# Side-chain requirements for a minibinder against a Francisella magnesium chelatase domain-containing protein

This site asks a binder to satisfy the backbone hydrogen bonds of an exposed strand, cover a neighboring nonpolar surface and accommodate a rim of mixed charge. The target is a magnesium chelatase domain-containing protein from Francisella, possibly a single domain of it, and the binder has 77 residues. All structures and outcomes here are computational predictions, not measured results.

Target sequence: MPGLSILGLPEAAVKESKDRVRSAIINSGFNFPNKRITINLAPADLPKSSGRFDLPIALGILYASGQVNIVENIDEYEFAGELSLSGELRKISSAIPMAIKCVEENKKLIVPTQNNKEIGLVESVKAYGFDSLNEVVEFLYGTKKEPIKPSVEIDFAKLYQDLEDVKGQYQAKRAL

Starting binder: DDDEEIHLLVITLTDDDDDDDDDDDDLVVVIPAIRDGDDYRARMFGILIPGVSSLTNAEILAKARAAVDEAMRRRRR

Modelled complex:
């Protein structure tokens, strides 16, 4: 009886992600393992927008098949991104809340380049934007990547601090 | 968040022609998926759980949960 649903997830939602991930792996020049691959989320239903899991799923398969090595400190990272059939990373929704949580939990974030501008609005985020699955793999193997830079308008927090320093501090502290 | 529920994104790789030898290479990769409203975040790259070919589904899930709990405990400190 094969039929133990190991993980209790809706089969249809997993199938769409599996098809994208398979094509992305092959078209990025990796081997898709000659194994049966089952993908499940437990104990929950797969979310409505499951596309952001394409990247972590693809990396997990590549890791399990020996095509990507786990580097030191990999558990400092969170990964999100939808994969096109060609292995390109596509913009995800709701990236700002994710980036905020990464700052709060002292995690680094790997996302599609198309999310760079909105991620750059989040102060103190440590994040990296990529265009493809292949670029993420190269980064994990040590290829250097410049972190997402703060967006130009995010610098208002520094300007606000400068204003505070000029008047409030001189009047209060120098009178001593 | 202190009350965030951690779920398991489980990727199982199996050979179709297993014959119960101990040297098959069935593997489970577990990615912690943290519930965040109506969506999930993949907190880590993955946790590899070897030696699962002779386990029941319940045993695999228990090992996966234990591995995630241990990994989350380590990163807290």
């Amino acid at each position: 009886m094969p039929g133990l649903s190991i993980l209790g997830l809706p089969e249809a939602a997993v199938k769409e992600s599996k098809d994208r991930v398979r094509s992305a792996i092959i078209n990025s020049g990796f081997n898709f393992p000659n194994k049966r691959i089952t993908i499940n989320l437990a104990p929950a239903d797969l979310p409505k927008s499951s596309g952001r899991f394409d990247l972590p799923i693809a990396l997990g398969i590549l890791y399990a098949s020996g095509q990507v090595n786990i580097v030191e400190n990999i558990d400092e990272y969170e990964f999100a991104g939808e994969l096109s059939l060609s292995g390109e990373l596509r913009k995800i929704s709701s990236a700002i809340p994710m980036a905020i949580k990464c700052v709060e939990e002292n995690k680094k974030l790997i996302v599609p380049t198309q999310n760079n501008k909105e991620i750059g609005l989040v102060e103190s985020v440590k994040a990296y934007g990529f265009d493809s699955l292949n670029e993420v793999v190269e980064f994990l193997y040590g290829t250097k990547k410049e972190p997402i830079k703060p967006s130009v308008e995010i610098d208002f927090a520094k300007l606000y601090q400068d204003l505070e320093d000029v008047k409030g501090q001189y009047q209060a502290k120098r009178a001593l | 968040d202190d009350d965030e529920e951690i779920h398991l994104l489980v990727i199982t790789l199996t050979d179709d022609d297993d014959d119960d030898d101990d040297d098959d290479d069935d593997l489970v990769v577990v990615i912690p998926a943290i519930r965040d409203g109506d969506d999930y975040r993949a907190r880590m790259f993955g946790i590899l759980i070897p030696g699962v070919s002779s386990l029941t589904n319940a045993e695999i899930l228990a090992k996966a949960r234990a591995a995630v709990d241990e990994a989350m405990r380590r990163r807290r400190r």

Each trial mutates the binder and is compared with the working design, the best one up to that point.

Trial 1. D1E + L9N changes a terminal residue with no stable target contact and a leucine in the binder's first strand that rests against target L41, F53 and I57. The design ranks far worse, and no reliable bound arrangement emerges. A polar amide in this nonpolar cluster is the likelier cause, although the mutations are not tested separately.

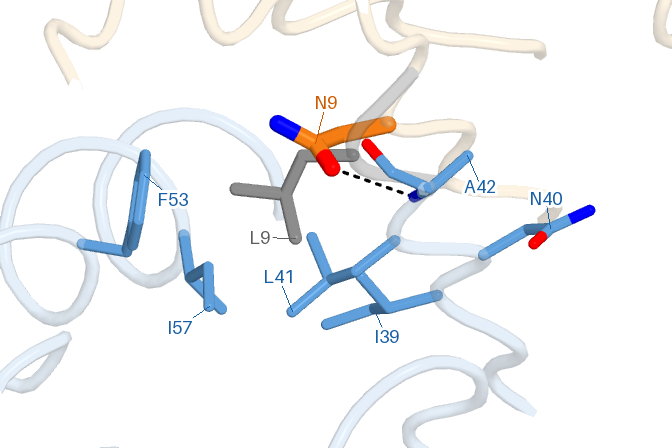
L9N near target L41, F53 and I57, with the old side chain gray, the new one orange and target residues blue. The close-ups each come from a single predicted structure, whose polar contacts are dashed; only those that persist from model to model count as bonds in the text.

Trial 2. M44I replaces a loop methionine lying against target D75. Predicted affinity increases greatly, and the mutation enters the working design. Isoleucine contacts target P56, L59 and F79, while binder I11 shifts from target I57 to G60 and I61. The branched side chain probably finds better partners in this hydrophobic patch than methionine has in an aspartate.

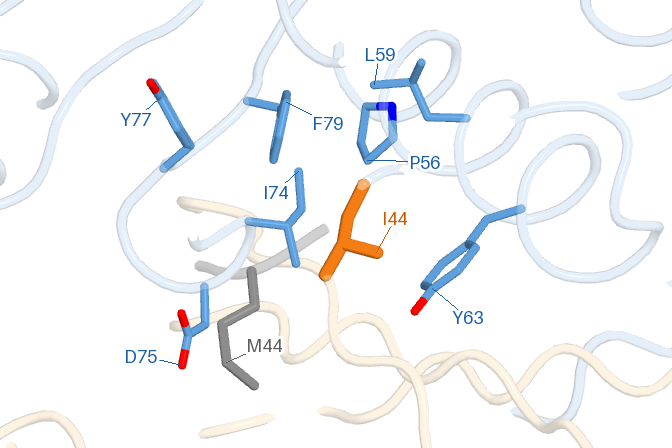
M44I with target P56, L59, D75 and F79.

Trial 3. V10Q alters a first-strand residue whose backbone hydrogen-bonds to that of target N40. The modelled interface deteriorates sharply. Glutamine keeps this pairing and also touches N40, although binder N57 loses contact with that residue. These changes explain little; valine's stronger preference for strands may matter.

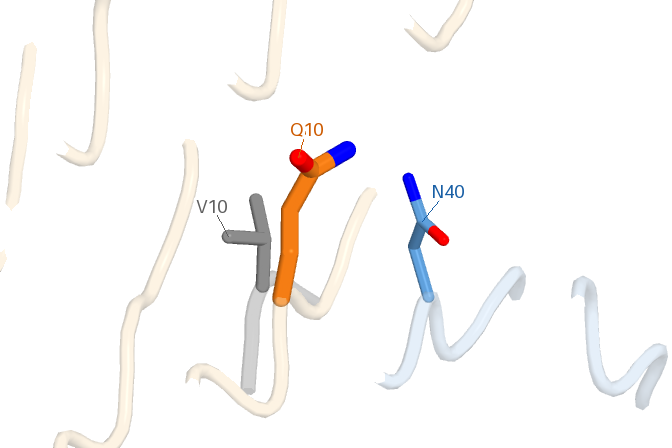
V10Q beside target N40.

Trial 4. E4R reverses the charge of a loop residue that has no persistent target contact in the working design. The variant is predicted to bind more tightly and is carried forward. Arginine forms a salt bridge with target E105, which plausibly accounts for the gain.

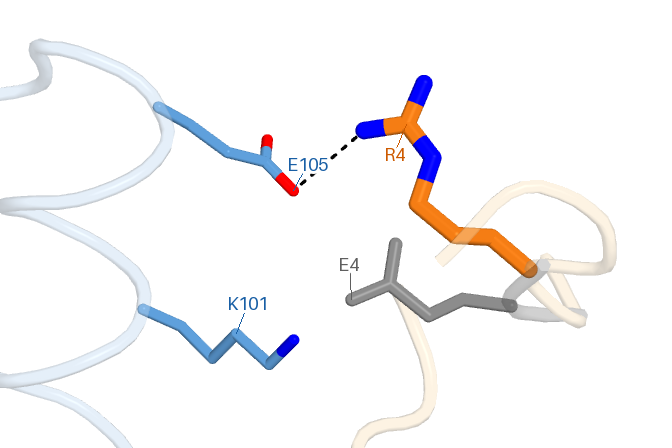
E4R with target K101 and E105.

Trial 5. Y40T removes a third-strand aromatic ring that sits against target P47 and F53. Predicted affinity decreases steeply. Threonine still reaches both and makes a backbone hydrogen bond to target R52, but binder D39 loses its salt bridge with R52. The small side chain probably cannot replace the ring's broad packing surface.

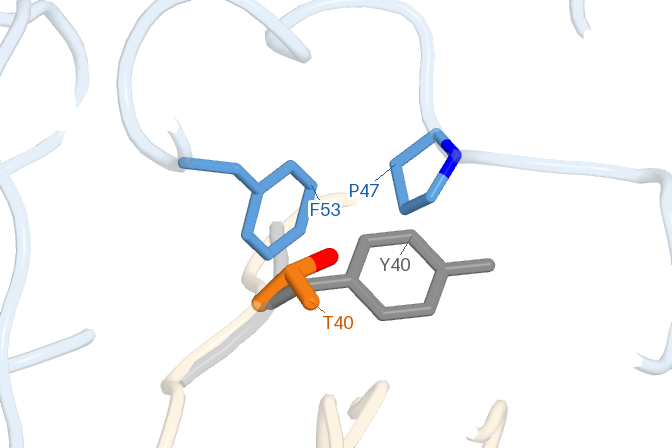
Y40T with target P47 and F53.

Trial 6. I11F enlarges a first-strand side chain nestled against target I39, G60 and I61. The design ranks much worse, with no dependable placement on the target. Because the ring is also hydrophobic, size or shape is the likely problem in the space between the target's strand and helix.

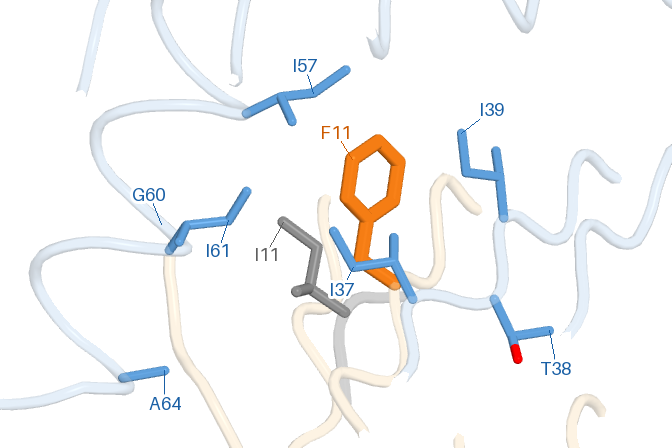
I11F among target I39, G60 and I61.

Trial 7. D15E lengthens a loop residue that forms a salt bridge with target K35. Predicted affinity is essentially unchanged, so the working design keeps aspartate. Glutamate preserves the bridge and lies along the lysine, suggesting that either acid can reach this flexible partner.

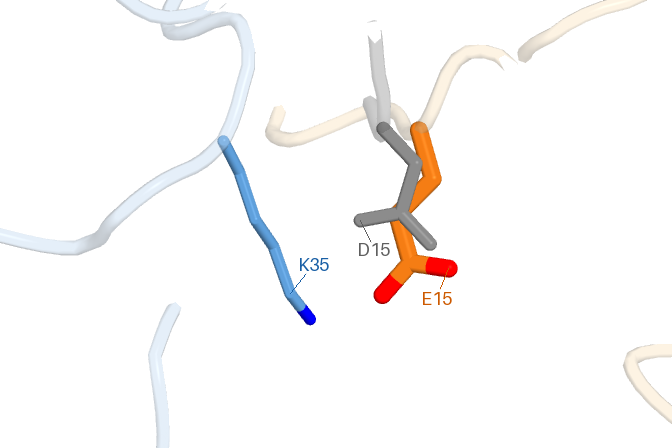
D15E beside target K35.

Trial 8. L13V + R75E shortens a first-strand leucine touching target P33, K35, I37, A64 and S65, and reverses the charge of a helical arginine with no lasting contact. The modelled interface improves, and both mutations are retained. V13 keeps all those neighbors except P33, while E75 forms a salt bridge with target K107 despite lying near the like-charged target E105. Valine's strand preference, the new charge pair or both could be responsible.

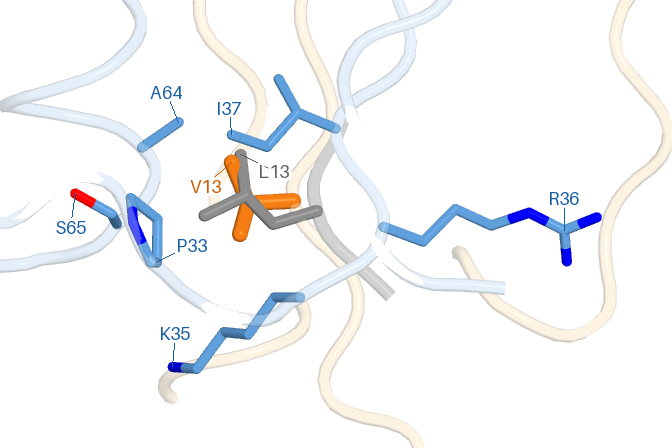
L13V with target P33, K35, I37, A64 and S65.

Trial 9. L9F + G46P changes the leucine on target L41, F53 and I57, along with a fourth-strand glycine that only grazes target I70. The design ranks about the same and is not adopted. F9 additionally reaches target I39 and L46, and P46 settles against target I70 and I74. Both seem to fit, but the added contacts bring no net predicted gain.

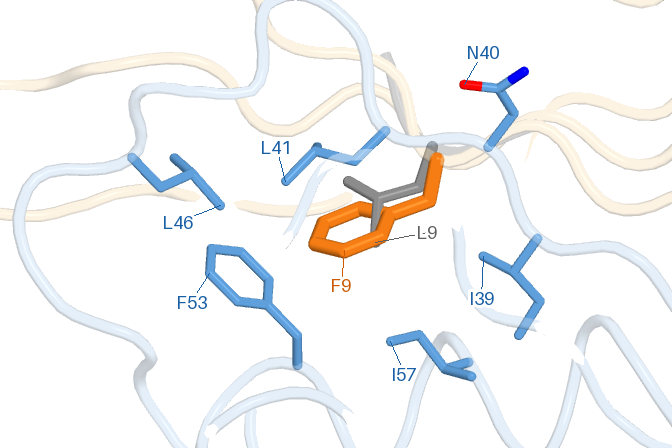
L9F with target I39, L41, L46, F53 and I57.

Trial 10. V29N makes a second-strand residue polar where it covers G60, Y63 and A64 on a target helix. The variant is predicted to bind far more weakly. Asparagine hydrogen-bonds to the G60 backbone and still touches Y63, but loses A64, while binder I31 and I44 lose target I57 and P56, respectively. The hydrogen bond probably cannot repay the cost of burying an amide and loosening nearby packing.

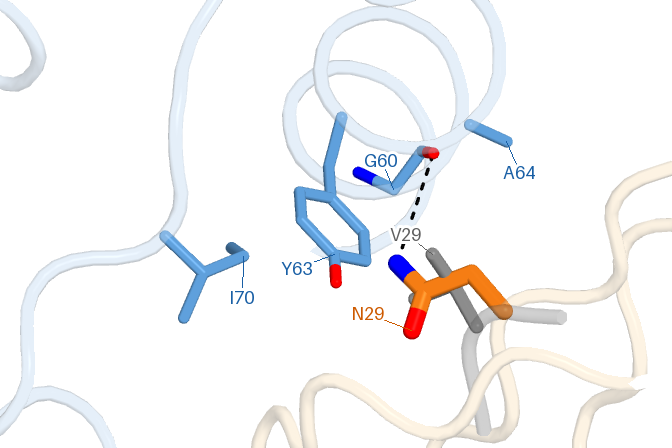
V29N with target G60, Y63 and A64.

Trial 11. R41F replaces a third-strand arginine that lies along target E78, M98 and K101 and forms salt bridges with target E78 and E105. Predicted affinity decreases greatly. Phenylalanine keeps the packing partners and adds target P97, but the bridges disappear. This position therefore appears to need charge as well as bulk.

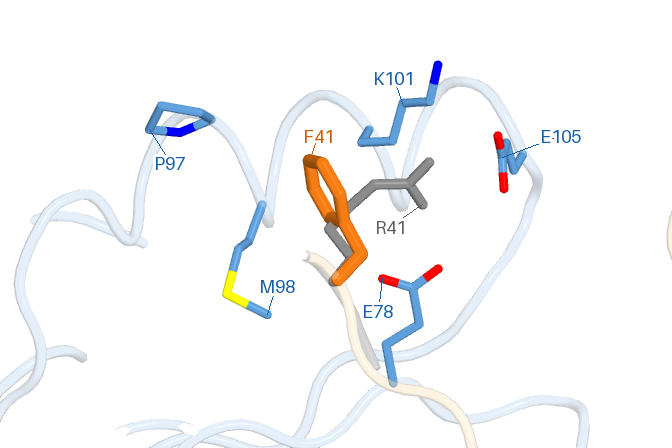
R41F with target E78, P97, M98, K101 and E105.

Trial 12. L9F + D16P again replaces the leucine on target L41, F53 and I57, now together with a loop aspartate that brushes target M1. The ranking hardly moves, and neither mutation is kept. F9 again extends to target I39 and L46, and P16 meets target M1 and P2. Contacts with a presumably mobile terminus may be worth little.

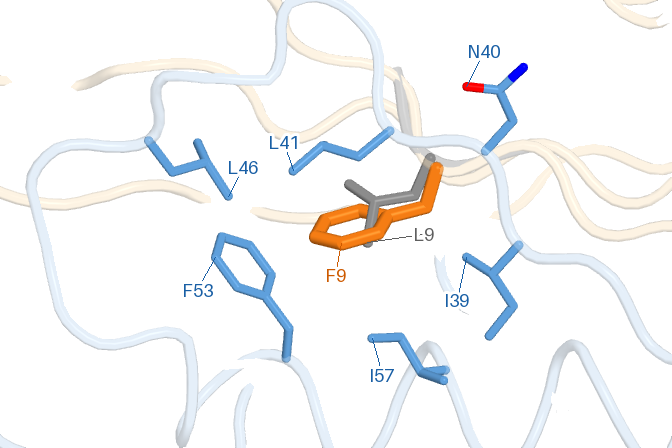
L9F, from the pair with D16P, near target I39, L41, L46 and F53.

Trial 13. V10H + A42I changes two binder residues that pair with the target backbone: V10 with N40, and A42 with F79. The alanine also fits against target F53 and P56. The design ranks far worse and has no well-defined binding position. Isoleucine may crowd the alanine's space, but losing V10 is already costly in trial 3, so the cause remains unresolved.

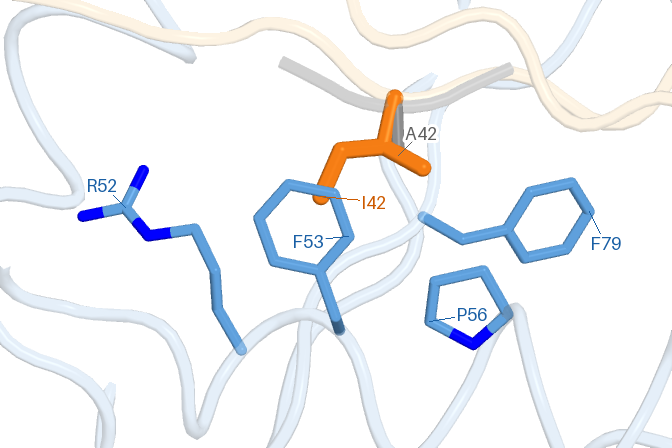
A42I with target R52, F53, P56 and F79.

Trial 14. T14I alters a first-strand residue hydrogen-bonded through its backbone to target R36. The modelled interface is comparable, and threonine stays. Isoleucine maintains the pairing without adding contacts, suggesting that either β-branched residue serves and the hydroxyl is dispensable.

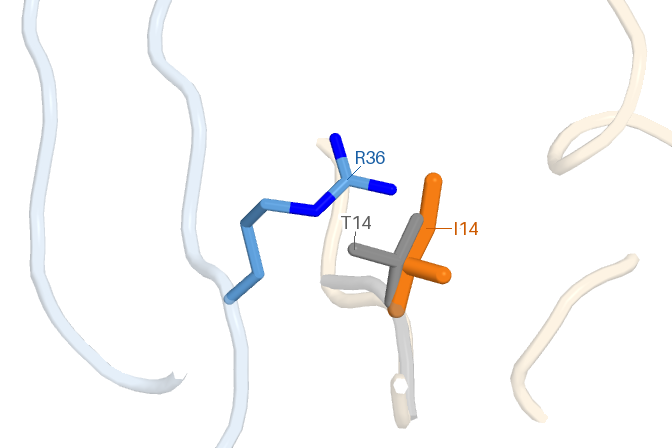
T14I beside target R36.

Trial 15. I11H puts an imidazole in place of the isoleucine against target I39, G60 and I61. The ranking is much worse, and the binder cannot be placed with confidence. Together with I11F, this suggests that the space suits a branched aliphatic group and rejects a ring, whether polar or not.

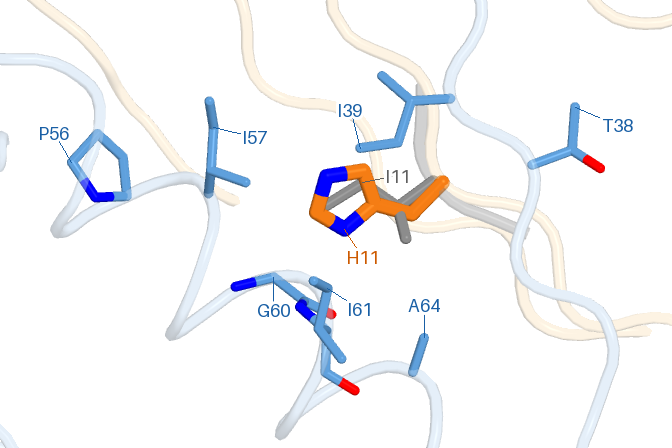
I11H among target I39, G60 and I61.

Trial 16. I6V + D39V trims a first-strand residue in marginal contact with target A42 and removes an aspartate that hydrogen-bonds to target S49 and S94 and touches R52. Predicted affinity stays about level, and the pair is not carried forward. V6 remains peripheral, while V39 only skims target R52, S94 and M98. The lost hydrogen bonds seem to contribute little, perhaps because water can replace them.

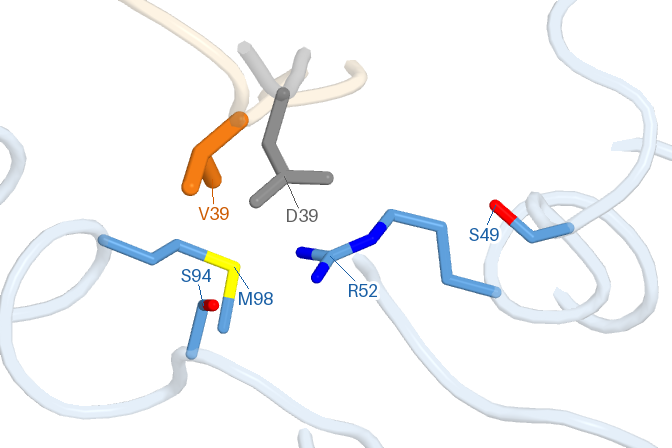
D39V with target S49, R52, S94 and M98.

Trial 17. L9F + L61V replaces the leucine on target L41, F53 and I57 and shortens a helical leucine resting on target N40 and A42. The design ranks much as before, leaving the working design unchanged. F9 again adds target I39 and L46, whereas V61 touches only N40. L9F is never tested alone, but its neutral pairings suggest that the ring is tolerated without clear benefit.

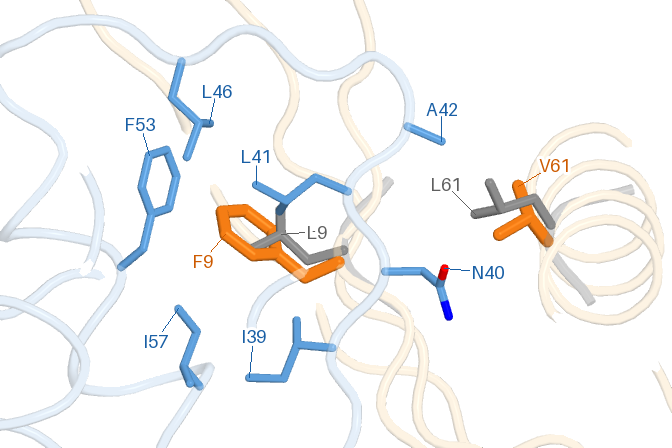
L9F + L61V with target I39, N40, L41, A42, L46 and F53.

The best design overall comes from trial 8 and carries E4R + L13V + M44I + R75E. It ranks far better than the starting binder, and its interface is predicted with confidence.

Final binder: DDDREIHLLVITVTDDDDDDDDDDDDLVVVIPAIRDGDDYRARIFGILIPGVSSLTNAEILAKARAAVDEAMRRERR

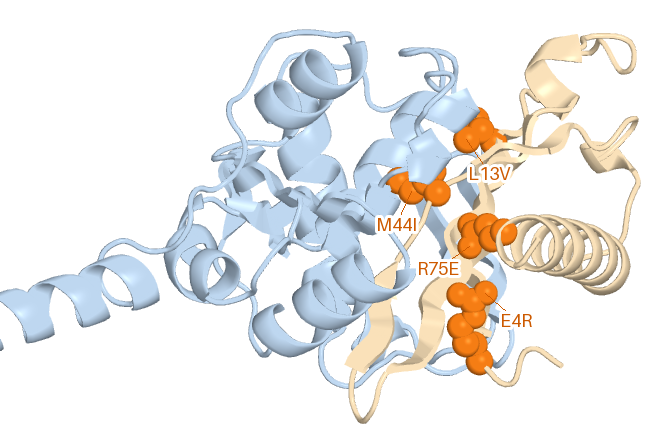
The final complex, with the target pale blue, the binder pale orange and the side chains that differ from the start as orange spheres.

The predictions favor a binder whose positions 8, 10, 12 and 14 pair with the backbone of the target strand from R36 to A42, with further pairing between binder A42 and target F79. Nonpolar side chains carry the center: leucine or phenylalanine at binder position 9, isoleucine at 11, valine at 10 and 29, and tyrosine at 40 against target P47 and F53. Isoleucine at 44, on target P56, L59 and F79, gives the clearest predicted gain.

At the rim, the predictions favor binder R41 facing target E78 and E105, and binder R4 facing E105. V13 and E75 are supported only as a pair, while binder positions 14, 15 and 39 appear more permissive. The changes to avoid are rings at 11, polar residues at 10 or 29 and probably 9, a small side chain at 40, loss of charge at 41 and, less certainly, added bulk at 42.